# Designing a minibinder for a hydroxymethylpyrimidine kinase

The target is the bifunctional hydroxymethylpyrimidine kinase/phosphomethylpyrimidine kinase from Micrococcales.

Target sequence: MSEVFVAQPATAPQRAQAIPRVLSIAGTDPTGGAGIQADLKSIAALGGYGMAVVTALVAQNTRGVREVHVPPTAFLAAQLDAVSDDVEIDAVKIGMLQSVRIIGTVREWLGRV

Starting binder: MPRARIRLIDPDGRVVEVDRSDLEDFFDGLEESALAVIQALLDRADEEGGSLFIRRNRDTHSIFAVLAKDDAAELAAQLAEAINDGANSQ

Here is the predicted structure of the unmutated complex.
Amino acid sequence: MSEVFVAQPATAPQRAQAIPRVLSIAGTDPTGGAGIQADLKSIAALGGYGMAVVTALVAQNTRGVREVHVPPTAFLAAQLDAVSDDVEIDAVKIGMLQSVRIIGTVREWLGRV
Amino acid sequence: MPRARIRLIDPDGRVVEVDRSDLEDFFDGLEESALAVIQALLDRADEEGGSLFIRRNRDTHSIFAVLAKDDAAELAAQLAEAINDGANSQ
């Protein structure tokens, strides 16, 4: 069962603007059904400009995960900074089942952008 | 200032108010670090505006968040509904 919870801020604008730039922070799925691959497809289908920062390289298919390679957190930070230094980011998608170090790096980045 | 109580709206449009201190119980099974990111995202939305969407799939034990500026909130809502549930987050 999938549940979507929305934290409602103050009143939001009612109309769409220019093409939104959306950053996905997630692992990979080389079969395209999940991860940054699926996220980029979804963003494009909805009319956004998709971007991705890779938290883990995952050798998987629809039957399961075979291997995972997690780059150092300094490289995660480097990817995040490379994007945010050059591109305004209108929305960010963040997965929450990452390691403590990855989540900490993302949280620190959120504080500086 | 961070809100002590947080209004969450489910897909059916129903409002659930949750005390920030009770988020761990509300998102049962989340690691402490993941809760800290959710709280940081809520703080950012409170301070700078924007919309925060949180999707949880209890069957796959996955959760993700989308934080969007006001101009991207409609796309972010659609994205939160459309994105695959993060099966590769194992």

All structures and effects on binding here are computed rather than measured, and reflect how a prediction model judges the interface.

## Round 1: A68Q

The binder's A68, on its fourth strand, rests against target A91. Is there room for glutamine?

A68Q ranks far worse, and the binder can no longer be placed reliably on the target. Its neighbors L67 and K69 both hydrogen-bond to the target backbone, so a long polar side chain may crowd a tight junction.

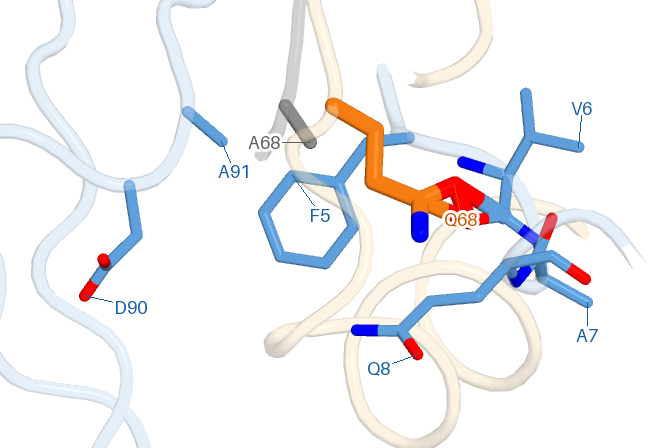
A68Q beside target A7, D90 and A91, with the old side chain gray, the new one orange and target residues blue. The close-ups each come from a single predicted structure, whose polar contacts are dashed; some don't hold up in repeat predictions, and the text doesn't count them.

## Round 2: R58K+L67I

Binder loop residue R58 forms a backbone hydrogen bond with target M1 and a salt bridge with E3. On the fourth strand, L67 pairs with target V92. What do conservative substitutions do here?

Predicted affinity is lower. I67 keeps the backbone pairing, but K58 finds no lasting partner. Lysine may lack arginine's reach and hydrogen-bonding geometry, though isoleucine's branching could also contribute.

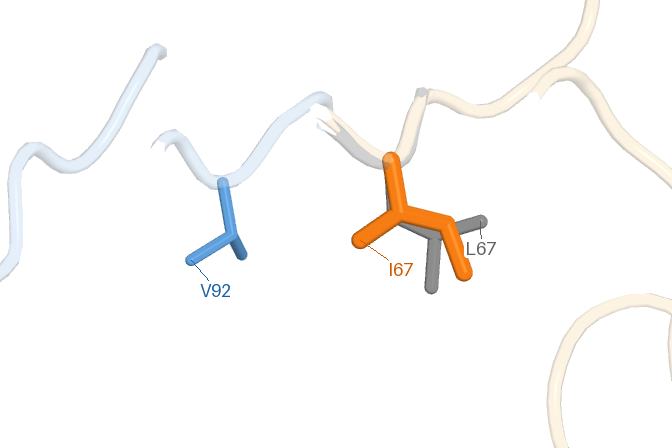
L67I next to target V92.

## Round 3: R44T+D70F

On the binder's second helix, R44 hydrogen-bonds to the backbones of target L110 and V113 and leans on V113. Loop residue D70 only grazes target T11 and A12. How do threonine and phenylalanine fare?

The pair is computed to be strongly unfavorable, with no dependable binding arrangement. Threonine is probably too short to replace arginine's bonds, while phenylalanine may be ill-suited to the loop. This round cannot separate the effects.

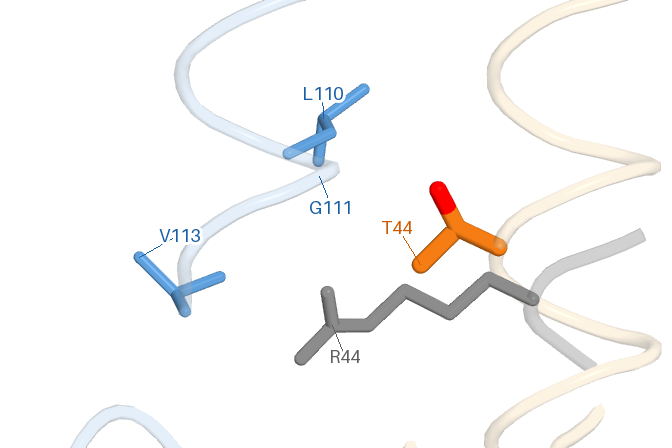
R44T near target L110, G111 and V113.

## Round 4: K69N+L75K

Binder loop residue K69 lies against target D90 and bonds to its backbone. L75, on the third helix, touches target P20 and L46. What happens when the lysine becomes asparagine and the leucine becomes lysine?

This design is expected to be a much weaker binder, and its placement is uncertain. Burying a charge among nonpolar residues is a plausible cost, as is removing one beside acidic D90.

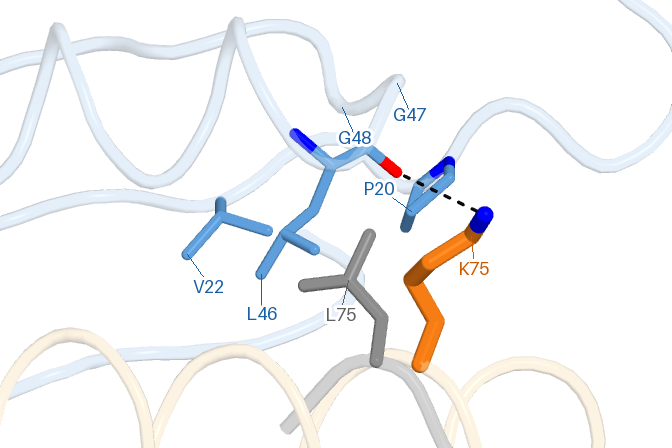
L75K among target P20, V22 and L46.

## Round 5: A65L

The binder's A65 pairs its backbone with target I94 along the fourth strand. What would a larger hydrophobic side chain do?

A65L ranks worse. The backbone bond survives and some contacts appear elsewhere, but binder A34 and I38 leave target M96, and binder S33 leaves target V100. The extra bulk may nudge the second helix away.

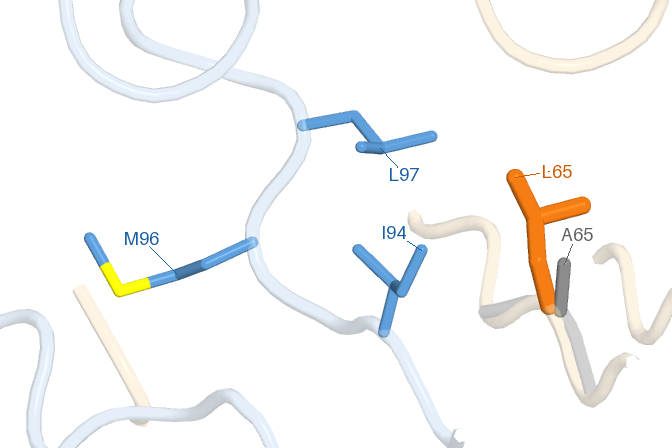
A65L alongside target I94, M96 and L97.

## Round 6: N57L

N57, on the binder's third strand, just brushes target M1 and S2. How does leucine compare?

The mutation is computed to be unfavorable. L57 makes no persistent contact, the binder shifts, and its A34, V37 and I38 all lose target M96. Asparagine may help shape the adjoining loop, but the local contacts do not explain these distant losses.

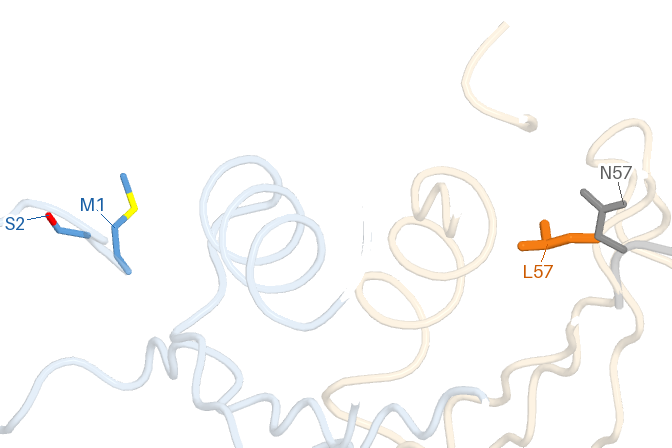
N57L near target M1 and S2.

## Round 7: R44Y+D70S

Binder R44 bonds to the backbones of target L110 and V113, while binder D70 scarcely reaches T11 and A12. What about tyrosine and serine?

Predicted affinity falls. Y44 lies against target L110 and V113 without the hydrogen bonds, and S70 has no regular partner. The second helix also loses contacts with target M96 and V100. Arginine's bonds may matter, although both substitutions tried at 44 come with a change at 70.

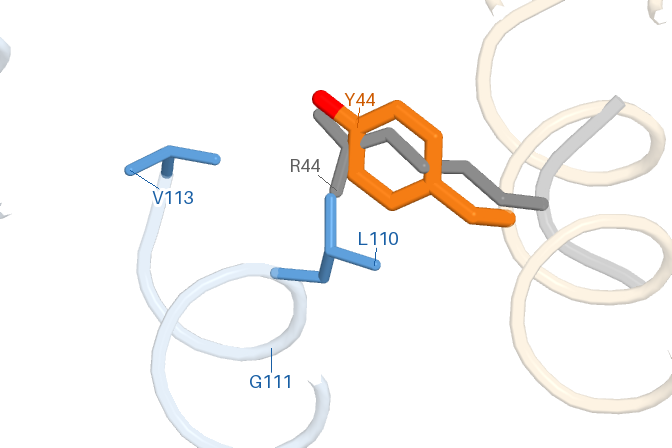
R44Y beside target L110, G111 and V113.

## Round 8: A72I

Binder loop residue A72 sits against target P20 and D90. What does isoleucine make of this spot?

The ranking is essentially unchanged, so the starting design remains the running best. I72 keeps those partners and reaches target R15. Binder K69 gains a salt bridge with target D90, while binder S33 loses target V100. The site seems to tolerate bulk without rewarding it.

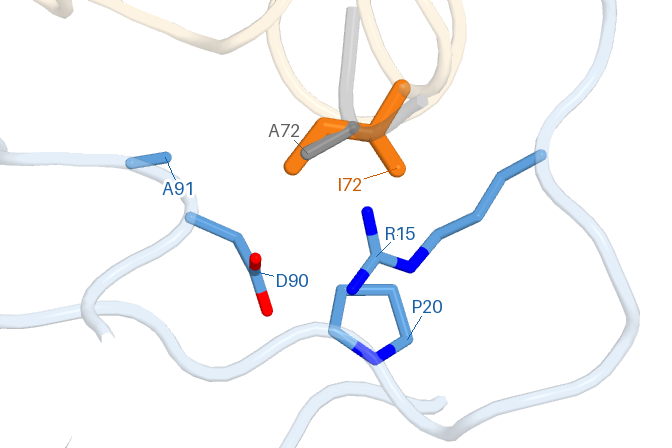
A72I with target R15, P20 and D90.

## Round 9: L41Y+D71L

L41, on the binder's second helix, nestles against target I94 and L110. Loop residue D71 touches target Q17. Where do tyrosine and leucine take the design?

It ranks much worse. The binder shifts, Y41 retains I94 but loses L110, and L71 meets target A18, P20 and D90. Tyrosine may fit leucine's hydrophobic site poorly, or the altered loop may pull the binder out of position.

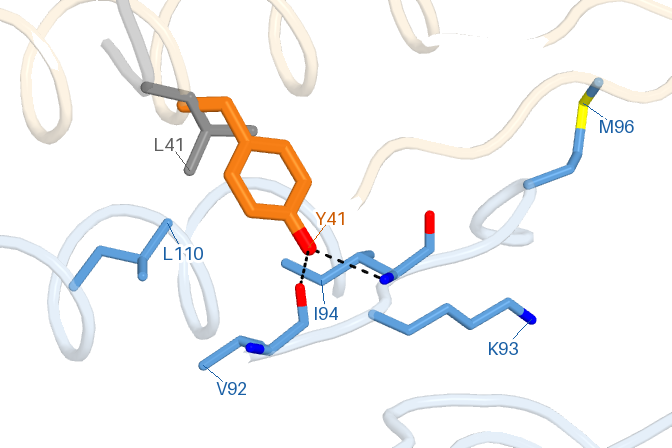
L41Y near target I94, M96 and L110.

## Round 10: P11M+I54W

Binder loop residue P11 lightly touches target V4, and I54, on the third strand, pairs with the backbone of target F5. How are methionine and tryptophan received?

Predicted affinity is far lower, and no reliable complex emerges. Tryptophan could disrupt the strand pairing, and losing proline could loosen the loop. Either might be responsible.

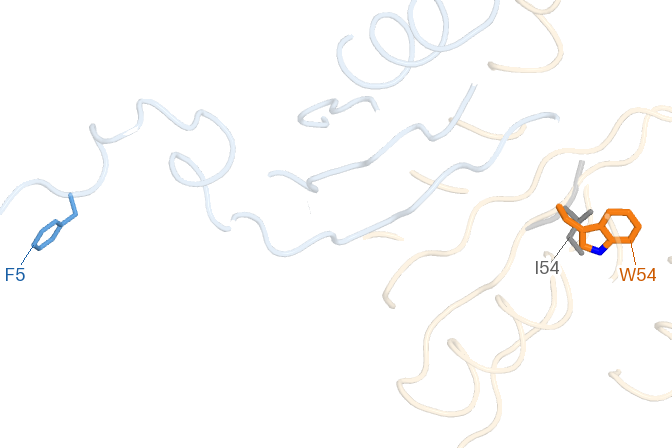
I54W beside target F5.

## Round 11: L52V

On the same binder strand, L52 bonds to the backbone of target A7 and touches it with its side chain. What follows from shortening it to valine?

L52V is computed to be favorable and becomes the running best. V52 keeps the backbone bond but gives up the side-chain contact. Binder D43 gains a salt bridge with target R107 and binder V37 reaches target L97, while some contacts with target M96 and V100 disappear. Valine's preference for strands may steady the pairing, though the contacts alone give no clear explanation.

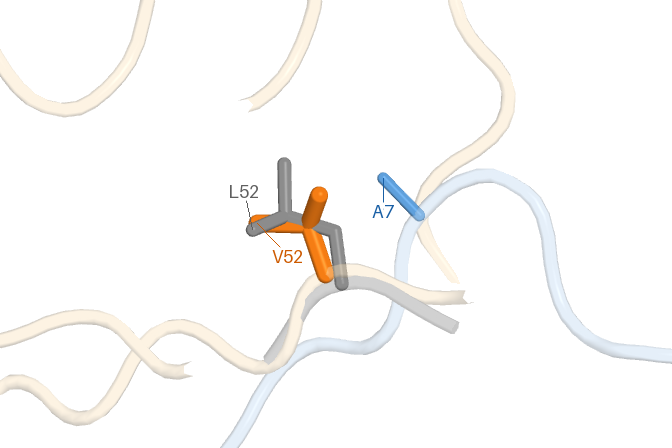
L52V next to target A7.

## Round 12: F64Y

The binder's F64, on the fourth strand, lies against target K93. What difference does a hydroxyl make?

F64Y is expected to be a weaker binder than the running best. Y64 keeps K93 and adds target G95, so the contacts do not account for the decline. The hydroxyl may lose access to water without finding a hydrogen-bond partner.

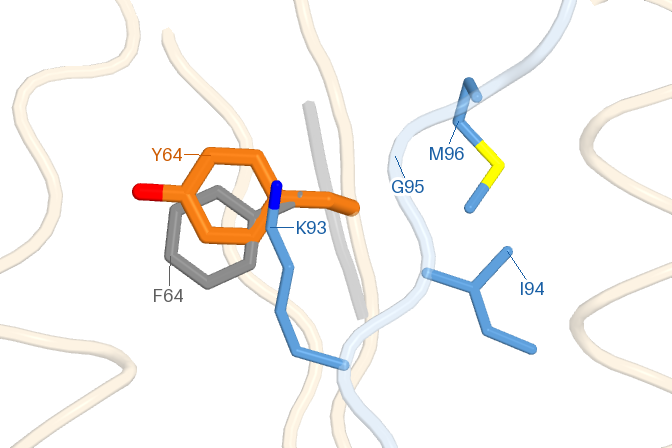
F64Y alongside target K93 and G95.

## Round 13: D70F

In the running best, binder D70 makes only glancing contact with target Q14. What does phenylalanine do there on its own?

The design ranks far worse, with no trustworthy placement. So faint a contact cannot explain this; aspartate may instead support the loop's shape or solvation. D70F could therefore have sufficed for the drop in round 3, and D70S may have contributed in round 7.

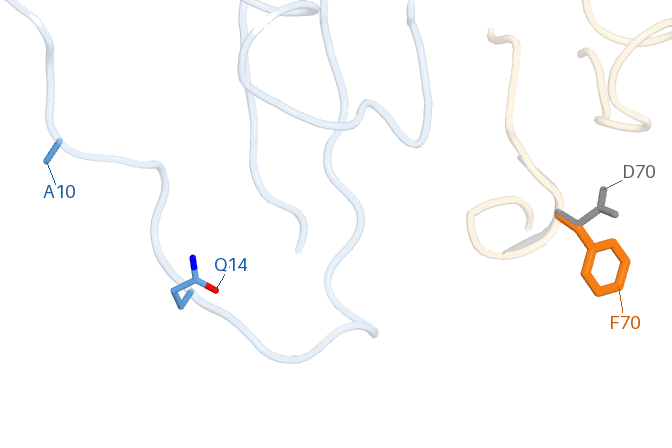
D70F near target A10 and Q14.

## Round 14: S33R

S33, on the binder's second helix, touches target I103. How does a long, charged arginine behave here?

Predicted affinity is lower. R33 meets target Q98 and S99 instead, forming no salt bridge. It probably has to turn away from a spot that accommodates serine.

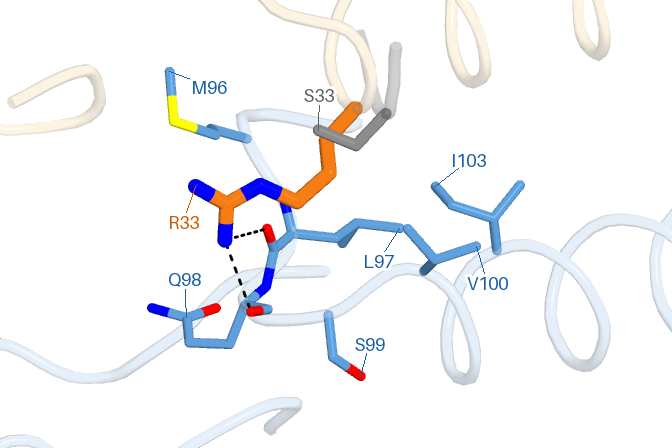
S33R with target Q98, S99 and I103.

## Round 15: V37Y+N57R

Further along that helix, binder V37 contacts target I94, L97 and I103. Binder N57 remains at the fringe of target M1 and S2. What comes of tyrosine and arginine?

Together they are computed to be very unfavorable. Y37 keeps valine's partners and adds a hydrogen bond to the I94 backbone, while R57 has no stable contact. The binder shifts, and its first strand loses target F5, V6 and A7. Tyrosine may act as a wedge, but replacing N57 also accompanies a shift in round 6, so either could be the cause.

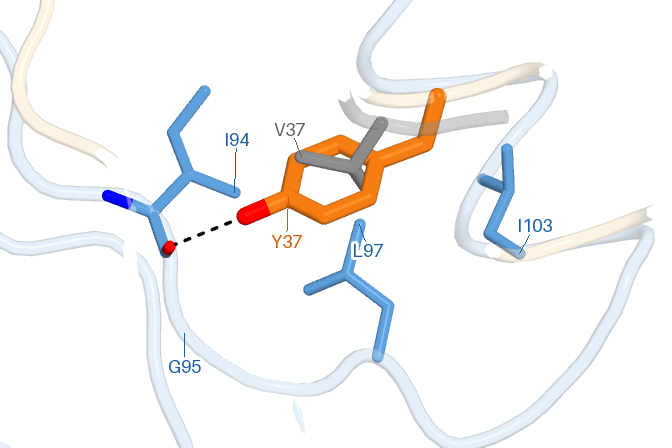
V37Y among target I94, L97 and I103.

## Round 16: V66I+L75F

Binder V66, on the fourth strand, touches target K93, and L75, on the third helix, touches target P20 and L46. What happens when both grow but stay nonpolar?

Predicted affinity is higher, and both mutations join L52V in the running best. I66 still contacts K93, while F75 keeps leucine's partners and extends to target V22, I43 and G48. Binder S33 also gains a hydrogen bond to target S99. The ring plausibly fills a hydrophobic pocket, consistent with the lysine variant in round 4, but neither mutation is tested alone.

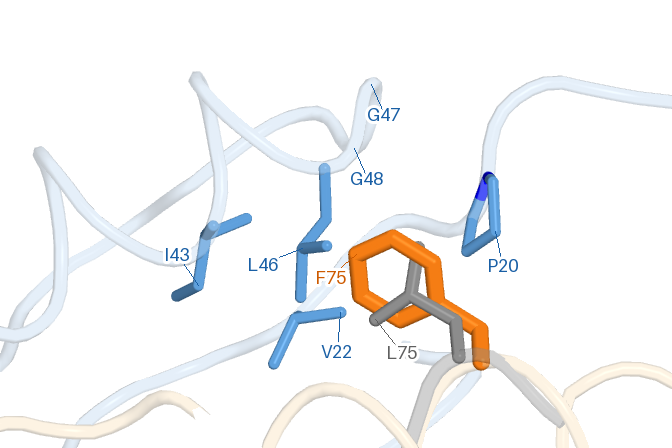
L75F amid target P20, V22, I43, L46 and G48.

## Round 17: E74A

E74, on the binder's third helix, only skims target Q14. What if it is trimmed to alanine?

The design ranks about level with the running best, which is retained. A74 has no consistent target contact, suggesting that glutamate contributes little here and that helix-friendly alanine is tolerated.

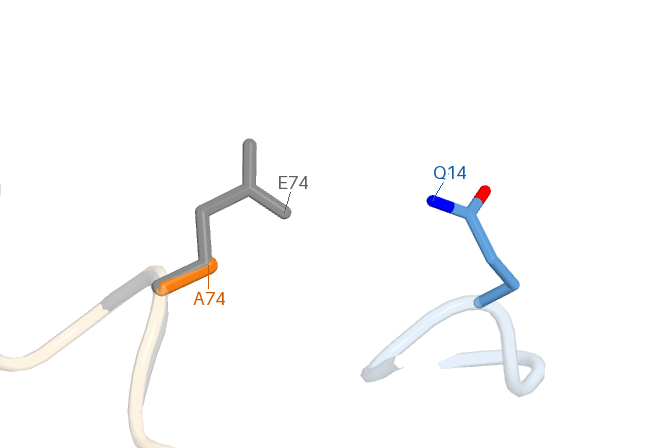
E74A near target Q14.

## Round 18: L79I

On the same helix, binder L79 rests on target S42, I43 and L46. Does it matter where the side chain branches?

Predicted affinity hardly moves, and L79I is not carried forward. I79 keeps I43 and L46 but loses S42. The binder shifts, losing first-strand contacts with target F5, V6 and A7 while its I63 regains a backbone bond with target M96. These changes may offset one another.

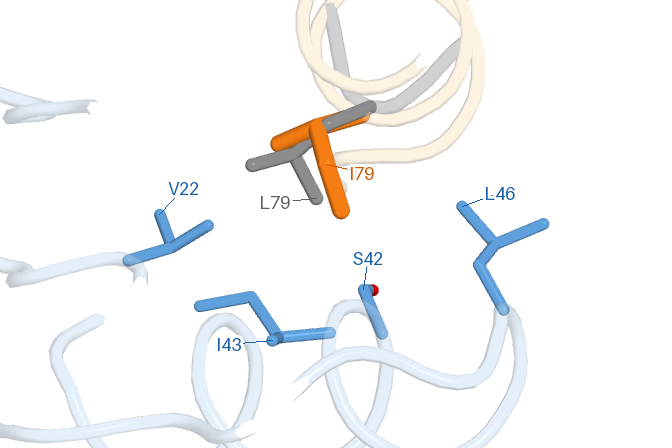
L79I beside target S42, I43 and L46.

## What this target wants from a binder

The best design overall is L52V+V66I+L75F, which ranks better than the start and has a confidently predicted interface.

Final binder: MPRARIRLIDPDGRVVEVDRSDLEDFFDGLEESALAVIQALLDRADEEGGSVFIRRNRDTHSIFAILAKDDAAEFAAQLAEAINDGANSQ

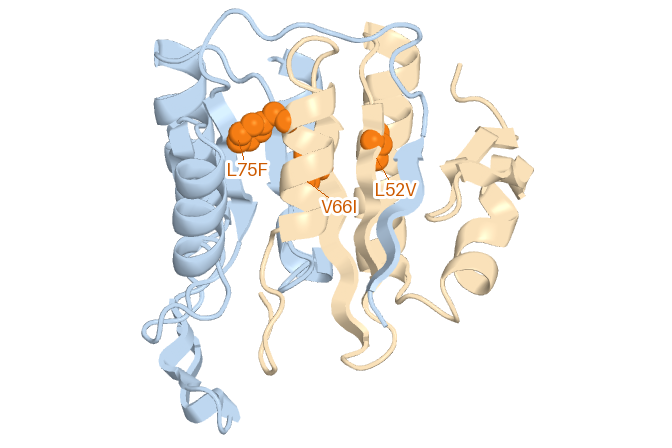
The final complex, with the target pale blue, the binder pale orange and the side chains changed from the start as orange spheres.

The predictions favor backbone pairing along two stretches of the target. Binder V52, I54, R56 and R58 pair with target A7, F5, E3 and M1, while binder A65, L67 and K69 pair with target I94, V92 and D90. Compact side chains suit these strands: valine at 52, alanine at 65 and 68, and probably isoleucine at 54. At 64, phenylalanine is preferred to tyrosine.

Binder helices cover the nonpolar patches. Aliphatic V37 and L41 meet the surface formed by target I94, M96, I103 and L110, with a small residue favored nearby at binder position 33. A large nonpolar ring at binder position 75, tested together with I66, fits the pocket around target P20, V22, I43 and L46. Either leucine or isoleucine serves at 79.

At the edges, the predictions favor keeping binder R58 for its salt bridge to target E3 and R44 for its bonds to the target backbone, though the evidence comes from paired mutations. Binder positions 72 and 74 accept the changes tried, whereas N57 and D70 are best kept despite their faint contacts. The changes to avoid are added bulk at tight strand junctions, an aromatic ring at 70 and, more tentatively, charge at 75 or tyrosine at 37 or 41. Extra contacts alone do not raise predicted affinity, particularly when they displace those already in place.